User: This site mixes hydrophobic side chains with acids, bases and small polar groups. How can a nanobody cover the greasy parts while satisfying their polar neighbours?

The target is a Brevibacterium AraC-type arabinose-binding/dimerisation domain-containing protein: MPTPQIVADTSELEVPPRMSGSAWQLTPPERDLDANIITLPAADEIRAHTGPDLDVLIHVLSGSGTLETAADTLDLSPGLIVWLPRRSTRRFLAGPSGLTYFSVHQRKPGLSIGSRPPLRT

The starting nanobody is: EVQLVESGGGLVKPGGSLRLSCAASGFTIGYYDMAWFRQAPGKEREFVSAIAFYGDTEYADSVKGRFTISRDNAKNSLYLQMNSLRAEDTAVYYCAADPAIDYSVDEKDYEVWGQGTLVTVSS

The two are predicted to dock like this:
Amino acid sequence: MPTPQIVADTSELEVPPRMSGSAWQLTPPERDLDANIITLPAADEIRAHTGPDLDVLIHVLSGSGTLETAADTLDLSPGLIVWLPRRSTRRFLAGPSGLTYFSVHQRKPGLSIGSRPPLRT
Amino acid sequence: EVQLVESGGGLVKPGGSLRLSCAASGFTIGYYDMAWFRQAPGKEREFVSAIAFYGDTEYADSVKGRFTISRDNAKNSLYLQMNSLRAEDTAVYYCAADPAIDYSVDEKDYEVWGQGTLVTVSS
């Protein structure tokens, strides 16, 4: 039976220069959440896309950037928590010092289609 | 300009090996879930393997233990190492990418596709 444990200390997070993608991932095998710390180096982007069929919360840890939505462009700075509704469109653009944020969402099994495996189970 | 280009296909005998490559341009693959799909003549396109942006991998049952997906973010490239090839692995292999947070085995969830590379397994 799993017990509560510390899984990261974001005040001690060290991100290699020019790293892009997941700098930290929640790993306990018995979990119903997926979480990552995502980093974009300066001026890099996650191109406009439609998100998954689940809500995402993000929490900006360091740097700056913008999040373009269907309605607005939101300025991102440390401390902000942003709710990303399921199937919403978004584009991330990192500012001149990069952008690092924590991301969490529900862990869903993949689609059950013949021999296709579920997404992470 | 967003593009995926597959290479490394060819003719190989049963039991042989091939390594497929997929070079991405116009986007940084580190934020993307990536996958390989294949389509044999006369069949529907089917899932082969996926790698999430955070590194977890999945495989179709028919290729588990024989195929290995990997990525090299510094080279902005995705790979598929195919070992112990069989005649039923003959297909056009496609690289695909999606910037969604979770990878999918459903081809409809992928926005960026390559044009494919042909793998023929024949004696």

Model: It needs to match both shape and charge. Every structure and outcome here comes from computation rather than measurement. Numbering runs sequentially along each chain, with no antibody scheme. Each round is compared with the parent sequence, the best design so far.

User: Binder Tyr54 in CDR2 rests against target Gln25 and Asn36, while Asp56 grazes that glutamine. Does Tyr54→Glu with Asp56→Tyr make a poorer binder?

Model: Yes, a far poorer one is predicted, with no reliable placement. Replacing a packing ring with a charge may be costly, though either swap could be responsible.

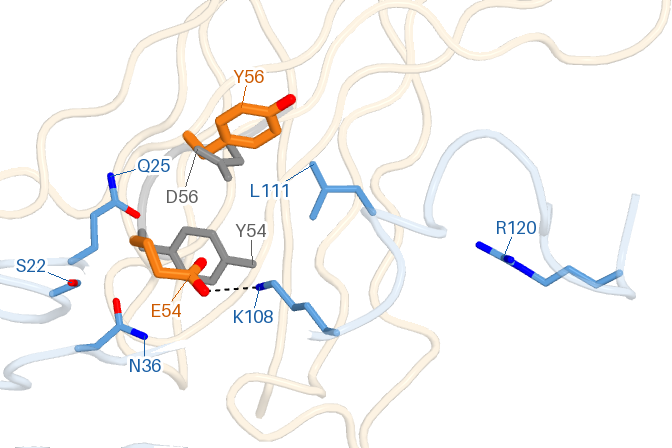
Tyr54→Glu and Asp56→Tyr are shown with old side chains gray, new ones orange, and target residues, including Gln25 and Asn36, blue. In every panel, a dashed line is a polar contact in that particular model; some don't hold up in repeat predictions, and the text doesn't count them.

User: In CDR1, Tyr31 contacts target Ser20, Gly21, Leu40, Glu45 and Ile46 and hydrogen-bonds to Asp44. Binder Tyr32 brushes target Arg47. What happens with Tyr31→Leu and Tyr32→Gln?

Model: Predicted binding drops sharply, and no dependable pose emerges. Leucine lacks both the ring and the hydroxyl that Tyr31 uses, a plausible cause.

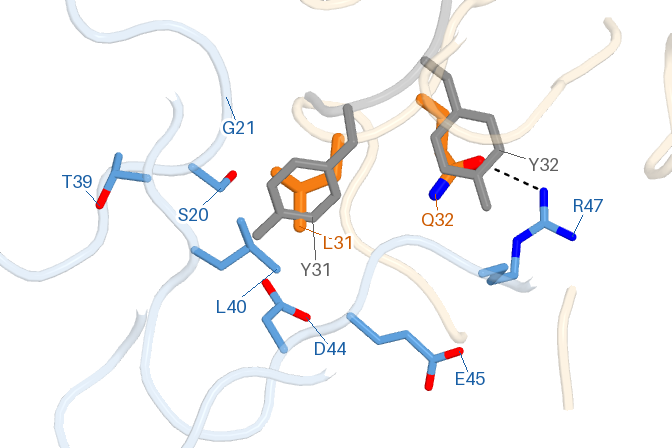
Tyr31→Leu and Tyr32→Gln appear with target Leu40, Asp44 and Arg47.

User: Binder Tyr54 meets target Gln25 and Asn36, while CDR3's Asp102 and Tyr103 lack steady partners. Can Tyr54→Phe, Asp102→Tyr and Tyr103→Phe out-bind the parent sequence?

Model: No, the variant is predicted to fall short. Phe54 keeps both partners and Tyr102 reaches target Pro52, so the contacts don't explain the decline.

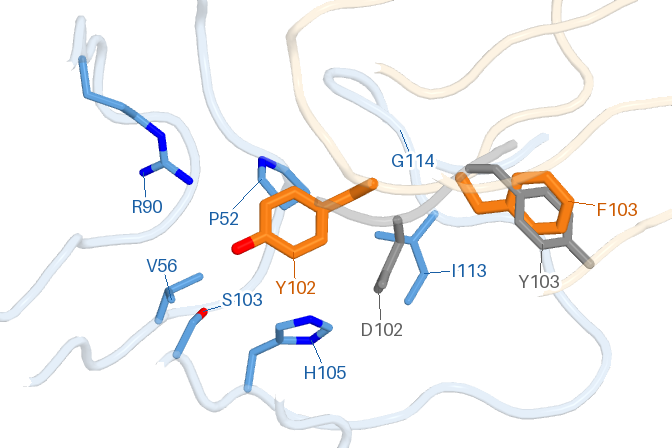
Asp102→Tyr and Tyr103→Phe appear with target Pro52 and His105.

User: Binder Gly30 skims target Ser20 and Gly21, and Tyr103 has no lasting contact. Is Gly30→Asp with Tyr103→Phe favourable?

Model: No, it is modelled as highly unfavourable, leaving the pose uncertain. Aspartate might crowd the target loop or bring unwelcome charge, but its effect isn't isolated.

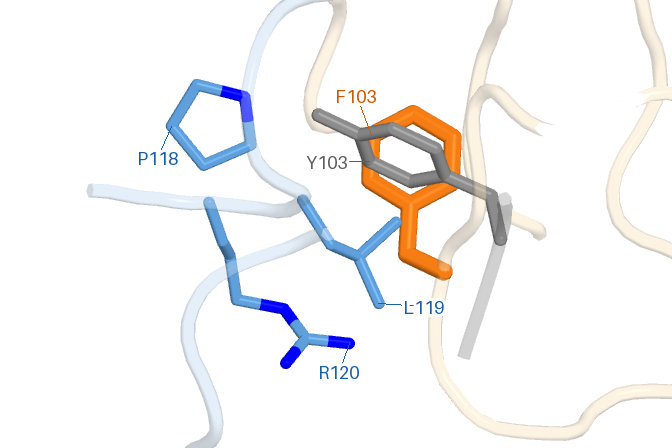
Tyr103→Phe, laid onto the parent sequence's pose, appears with target Pro118, Leu119 and Arg120.

User: Binder Tyr31 bonds to target Asp44, and Val105 leans on target Pro117. Evaluate Tyr31→His with Val105→Ile.

Model: It probably underperforms the parent sequence by a wide margin. No convincing pose forms, perhaps because histidine's smaller, more polar ring cannot span tyrosine's contacts.

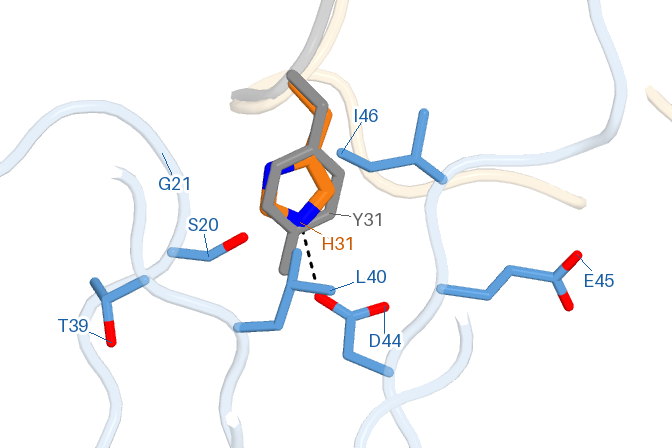
Tyr31→His appears with target Leu40, Asp44 and Ile46.

User: In CDR3, Pro99 lies against target His49, while Asp102 has no regular partner. Does binding improve with Pro99→Ala and Asp102→Ser?

Model: No, predicted binding declines. In a shifted pose, Ala99 retains target His49, Ser102 meets target Pro52, and binder Tyr32 hydrogen-bonds to target Arg47's backbone. Losing proline's rigidity may outweigh these additions.

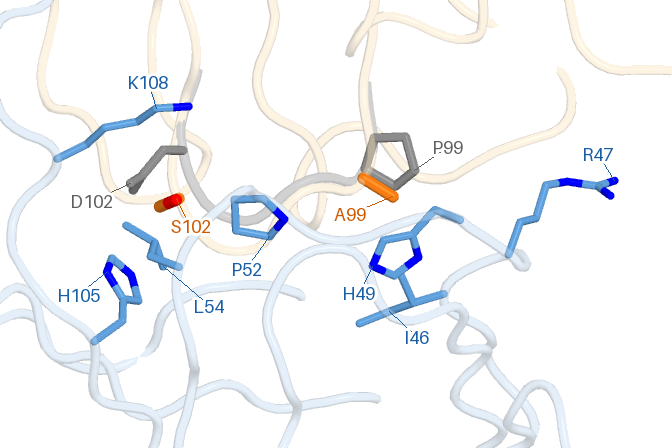
Pro99→Ala and Asp102→Ser appear with target Arg47, His49 and Pro52.

User: Binder Tyr32 only brushes target Arg47, and CDR3's Val112 touches nothing consistently. Does Tyr32→Asp with Val112→Trp make a poorer binder?

Model: No, a better one is predicted, and it becomes the parent sequence. The pose adjusts around target Arg47: Asp32 forms a salt bridge to it, while binder Trp112, Phe27 and Pro99 pack against it. Pro99 also gains target Ile46. Arginine offers both charge and a flat surface, so either swap could help.

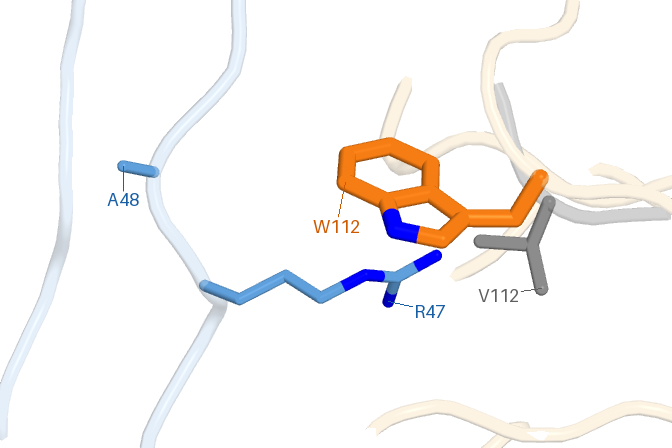
Val112→Trp appears with target Arg47 and Ala48.

User: Binder Gly30 skims target Ser20 and Gly21. Ile101 contacts target Pro52, Val56 and His105, and Val105 now meets target Ile113. What happens with Gly30→Ser, Ile101→Ser and Val105→Thr?

Model: Predicted binding increases, and all three carry forward. Ser30 hydrogen-bonds to target Ser20, Ser101 keeps a backbone hydrogen bond to target His105, and Thr105 has no steady contact. As the pose moves, binder Asp109 forms a salt bridge with target Arg87. The polar gains may offset the lost packing.

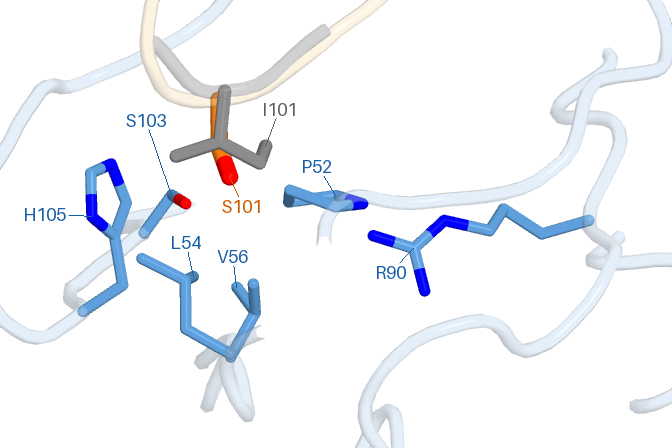
Ile101→Ser appears with target Pro52, Val56 and His105.

User: Binder Tyr31 bonds to target Asp44, Phe53 covers target Ser22, Asn36 and Ile38, and binder Tyr103 remains unengaged. Can Tyr31→Glu, Phe53→Trp and Tyr103→Phe beat the parent sequence?

Model: No, the prediction falls far short, without a trustworthy pose. Glutamate may repel target Asp44, and tryptophan may be too bulky.

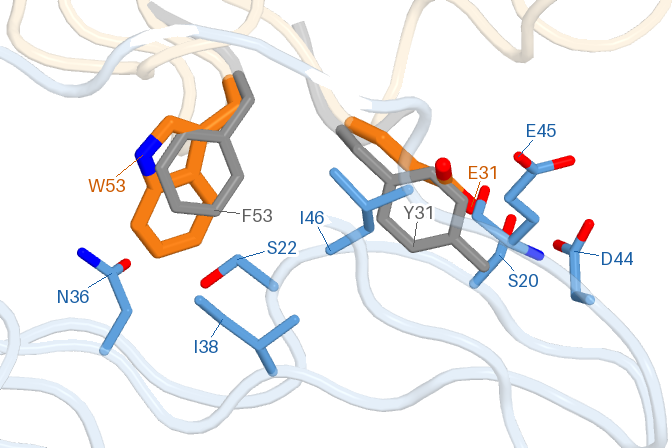
Tyr31→Glu and Phe53→Trp, laid onto the parent sequence's pose, appear with target Ile38 and Asp44.

User: Binder Tyr31 and Phe53 cover target Leu40 and Ile38, respectively. Is Tyr31→Leu with Phe53→Arg favourable?

Model: No, it is computed to be strongly unfavourable. Leu31 keeps some packing but loses target Asp44, while Arg53 scarcely reaches target Ile38. The pose shifts, and the bridge to target Arg87 disappears. Both rings plausibly fit better than their replacements.

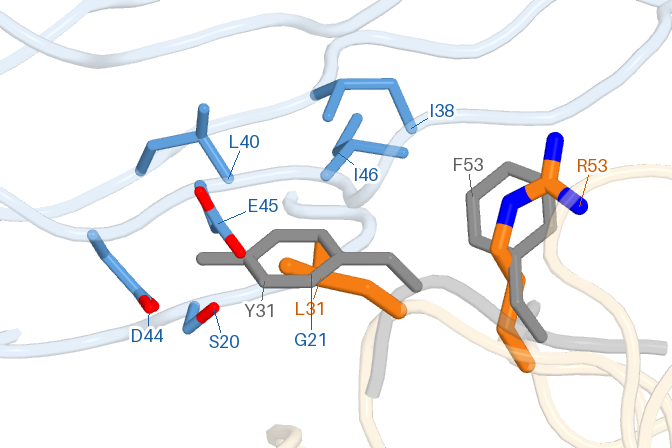
Tyr31→Leu and Phe53→Arg appear with target Ile38, Leu40 and Asp44.

User: Binder Tyr31 hydrogen-bonds to target Asp44, while Phe53 simply rests against target Asn36 and its neighbours. Evaluate Tyr31→Phe with Phe53→Tyr.

Model: It probably does far worse than the parent sequence. Phe31 still packs but loses target Asp44, while Tyr53 adds a hydrogen bond to target Asn36. The altered pose also sheds contacts with target His49, Thr50 and Arg87. Tyr31's hydroxyl may matter, although the added hydroxyl could also disturb the fit.

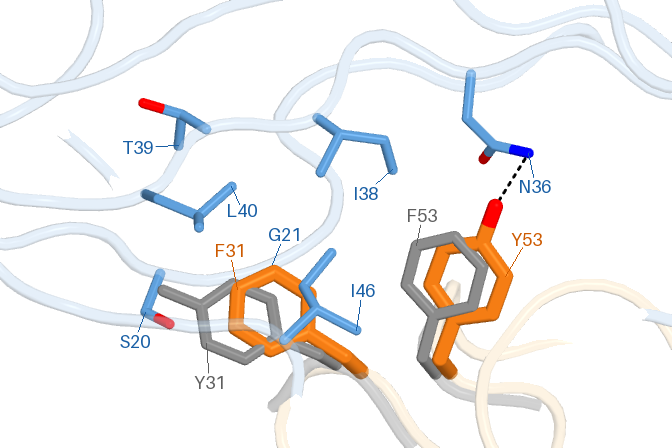
Tyr31→Phe and Phe53→Tyr appear with target Asn36, Ile38 and Leu40.

User: Binder Asp56 now hydrogen-bonds to target Gln25, and Tyr103 still lacks a partner. Does binding improve with Asp56→Glu and Tyr103→Leu?

Model: Yes, predicted binding improves, and both join the parent sequence. Glu56 forms a salt bridge with target Arg107, suggesting that its extra reach pays despite the like charge of target Asp34 nearby. Leu103 makes no steady contact. Binder Tyr31 gains target Ile38, and binder Asp102 gains target Leu54.

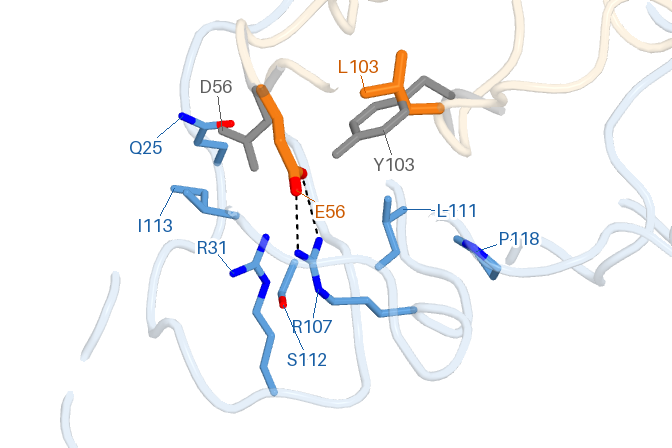
Asp56→Glu and Tyr103→Leu appear with target Gln25 and Arg107.

User: Binder Phe27 touches target Arg47, Thr28 grazes target Ser20 and Asp44, and binder Pro99 lies along target Ile46, Arg47 and His49. Do Phe27→Asp, Thr28→His and Pro99→Trp make a poorer binder?

Model: Yes, a poorer one is expected. Asp27 pairs with target Arg47, His28 bonds to target Asp44, and Trp99 reaches target Pro52 and Arg90. However, position 99 loses its backbone hydrogen bond to target His49, and binder Tyr31 stops packing against target Asp44. Those losses may outweigh the gains.

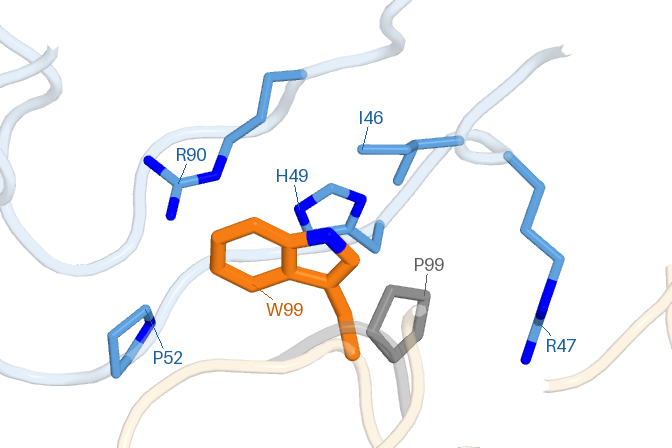
Pro99→Trp appears with target His49, Pro52 and Arg90.

User: Binder Tyr31 spans target Ile38, Leu40, Asp44 and Ile46, and binder Tyr54 meets target Gln25 and Asn36. What happens with Tyr31→Ala and Tyr54→Arg?

Model: Modelled binding falls steeply, with no credible placement. Removing two aromatic rings probably sacrifices too much packing.

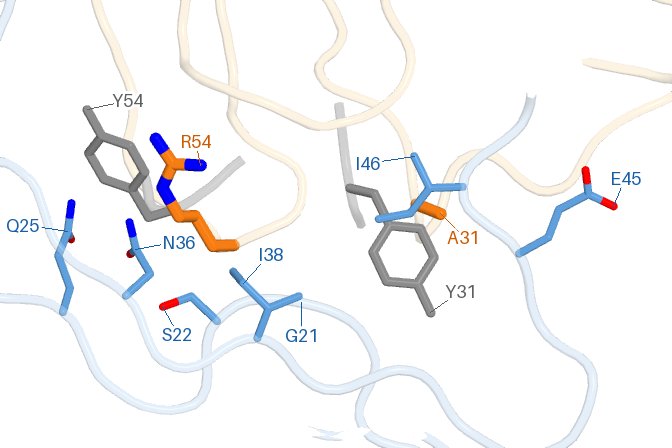
Tyr31→Ala and Tyr54→Arg appear with target Gln25, Asn36 and Ile46.

User: Binder Tyr54 rests on target Gln25 and Asn36, while Asp109 now lacks a steady partner. Can Tyr54→Leu with Asp109→Glu out-bind the parent sequence?

Model: No, it is predicted to fall far short. Leu54 keeps both partners and Glu109 bridges to target Arg87, but the pose moves. Binder Phe53 loses target Asn36, and binder Glu56 loses target Arg107, suggesting that tyrosine helps position CDR2.

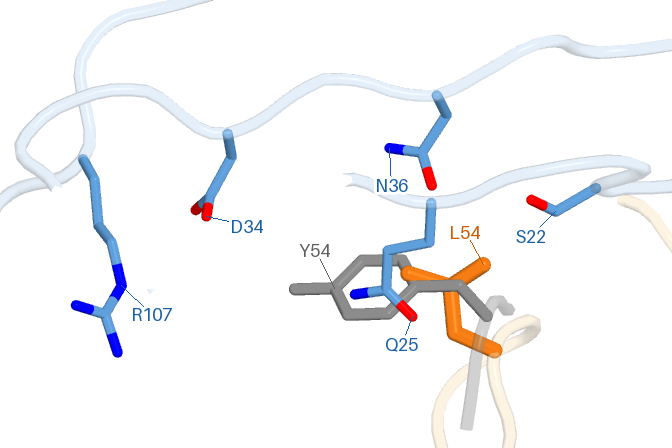
Tyr54→Leu appears with target Gln25, Asn36 and Arg107.

User: Which design comes out best, and what does this target want?

Model: The best carries Gly30→Ser, Tyr32→Asp, Asp56→Glu, Ile101→Ser, Tyr103→Leu, Val105→Thr and Val112→Trp. It has a confidently modelled interface and is predicted to far outperform the start.

Its sequence is: EVQLVESGGGLVKPGGSLRLSCAASGFTISYDDMAWFRQAPGKEREFVSAIAFYGETEYADSVKGRFTISRDNAKNSLYLQMNSLRAEDTAVYYCAADPASDLSTDEKDYEWWGQGTLVTVSS

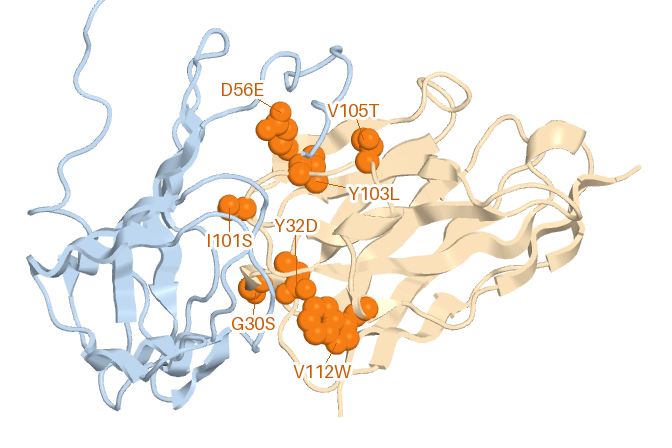
The final complex shows the target in pale blue and the binder in pale orange, with changed side chains as orange spheres.

The predictions favor an aromatic core: binder Tyr31 covering target Ile38, Leu40 and Ile46 while bonding to Asp44, with binder Phe53 and Tyr54 flanking target Asn36. Around it, they favor acids at binder positions 32 and 56 facing target Arg47 and Arg107, and binder Phe27, Pro99 and Trp112 packed around target Arg47. Small polar serines at binder positions 30 and 101 suit target Ser20 and His105.

Because the swaps come in groups, individual preferences remain inferences. The predictions argue against replacing the three core rings or Pro99, placing an acid at position 30, or adding contacts at the expense of established ones.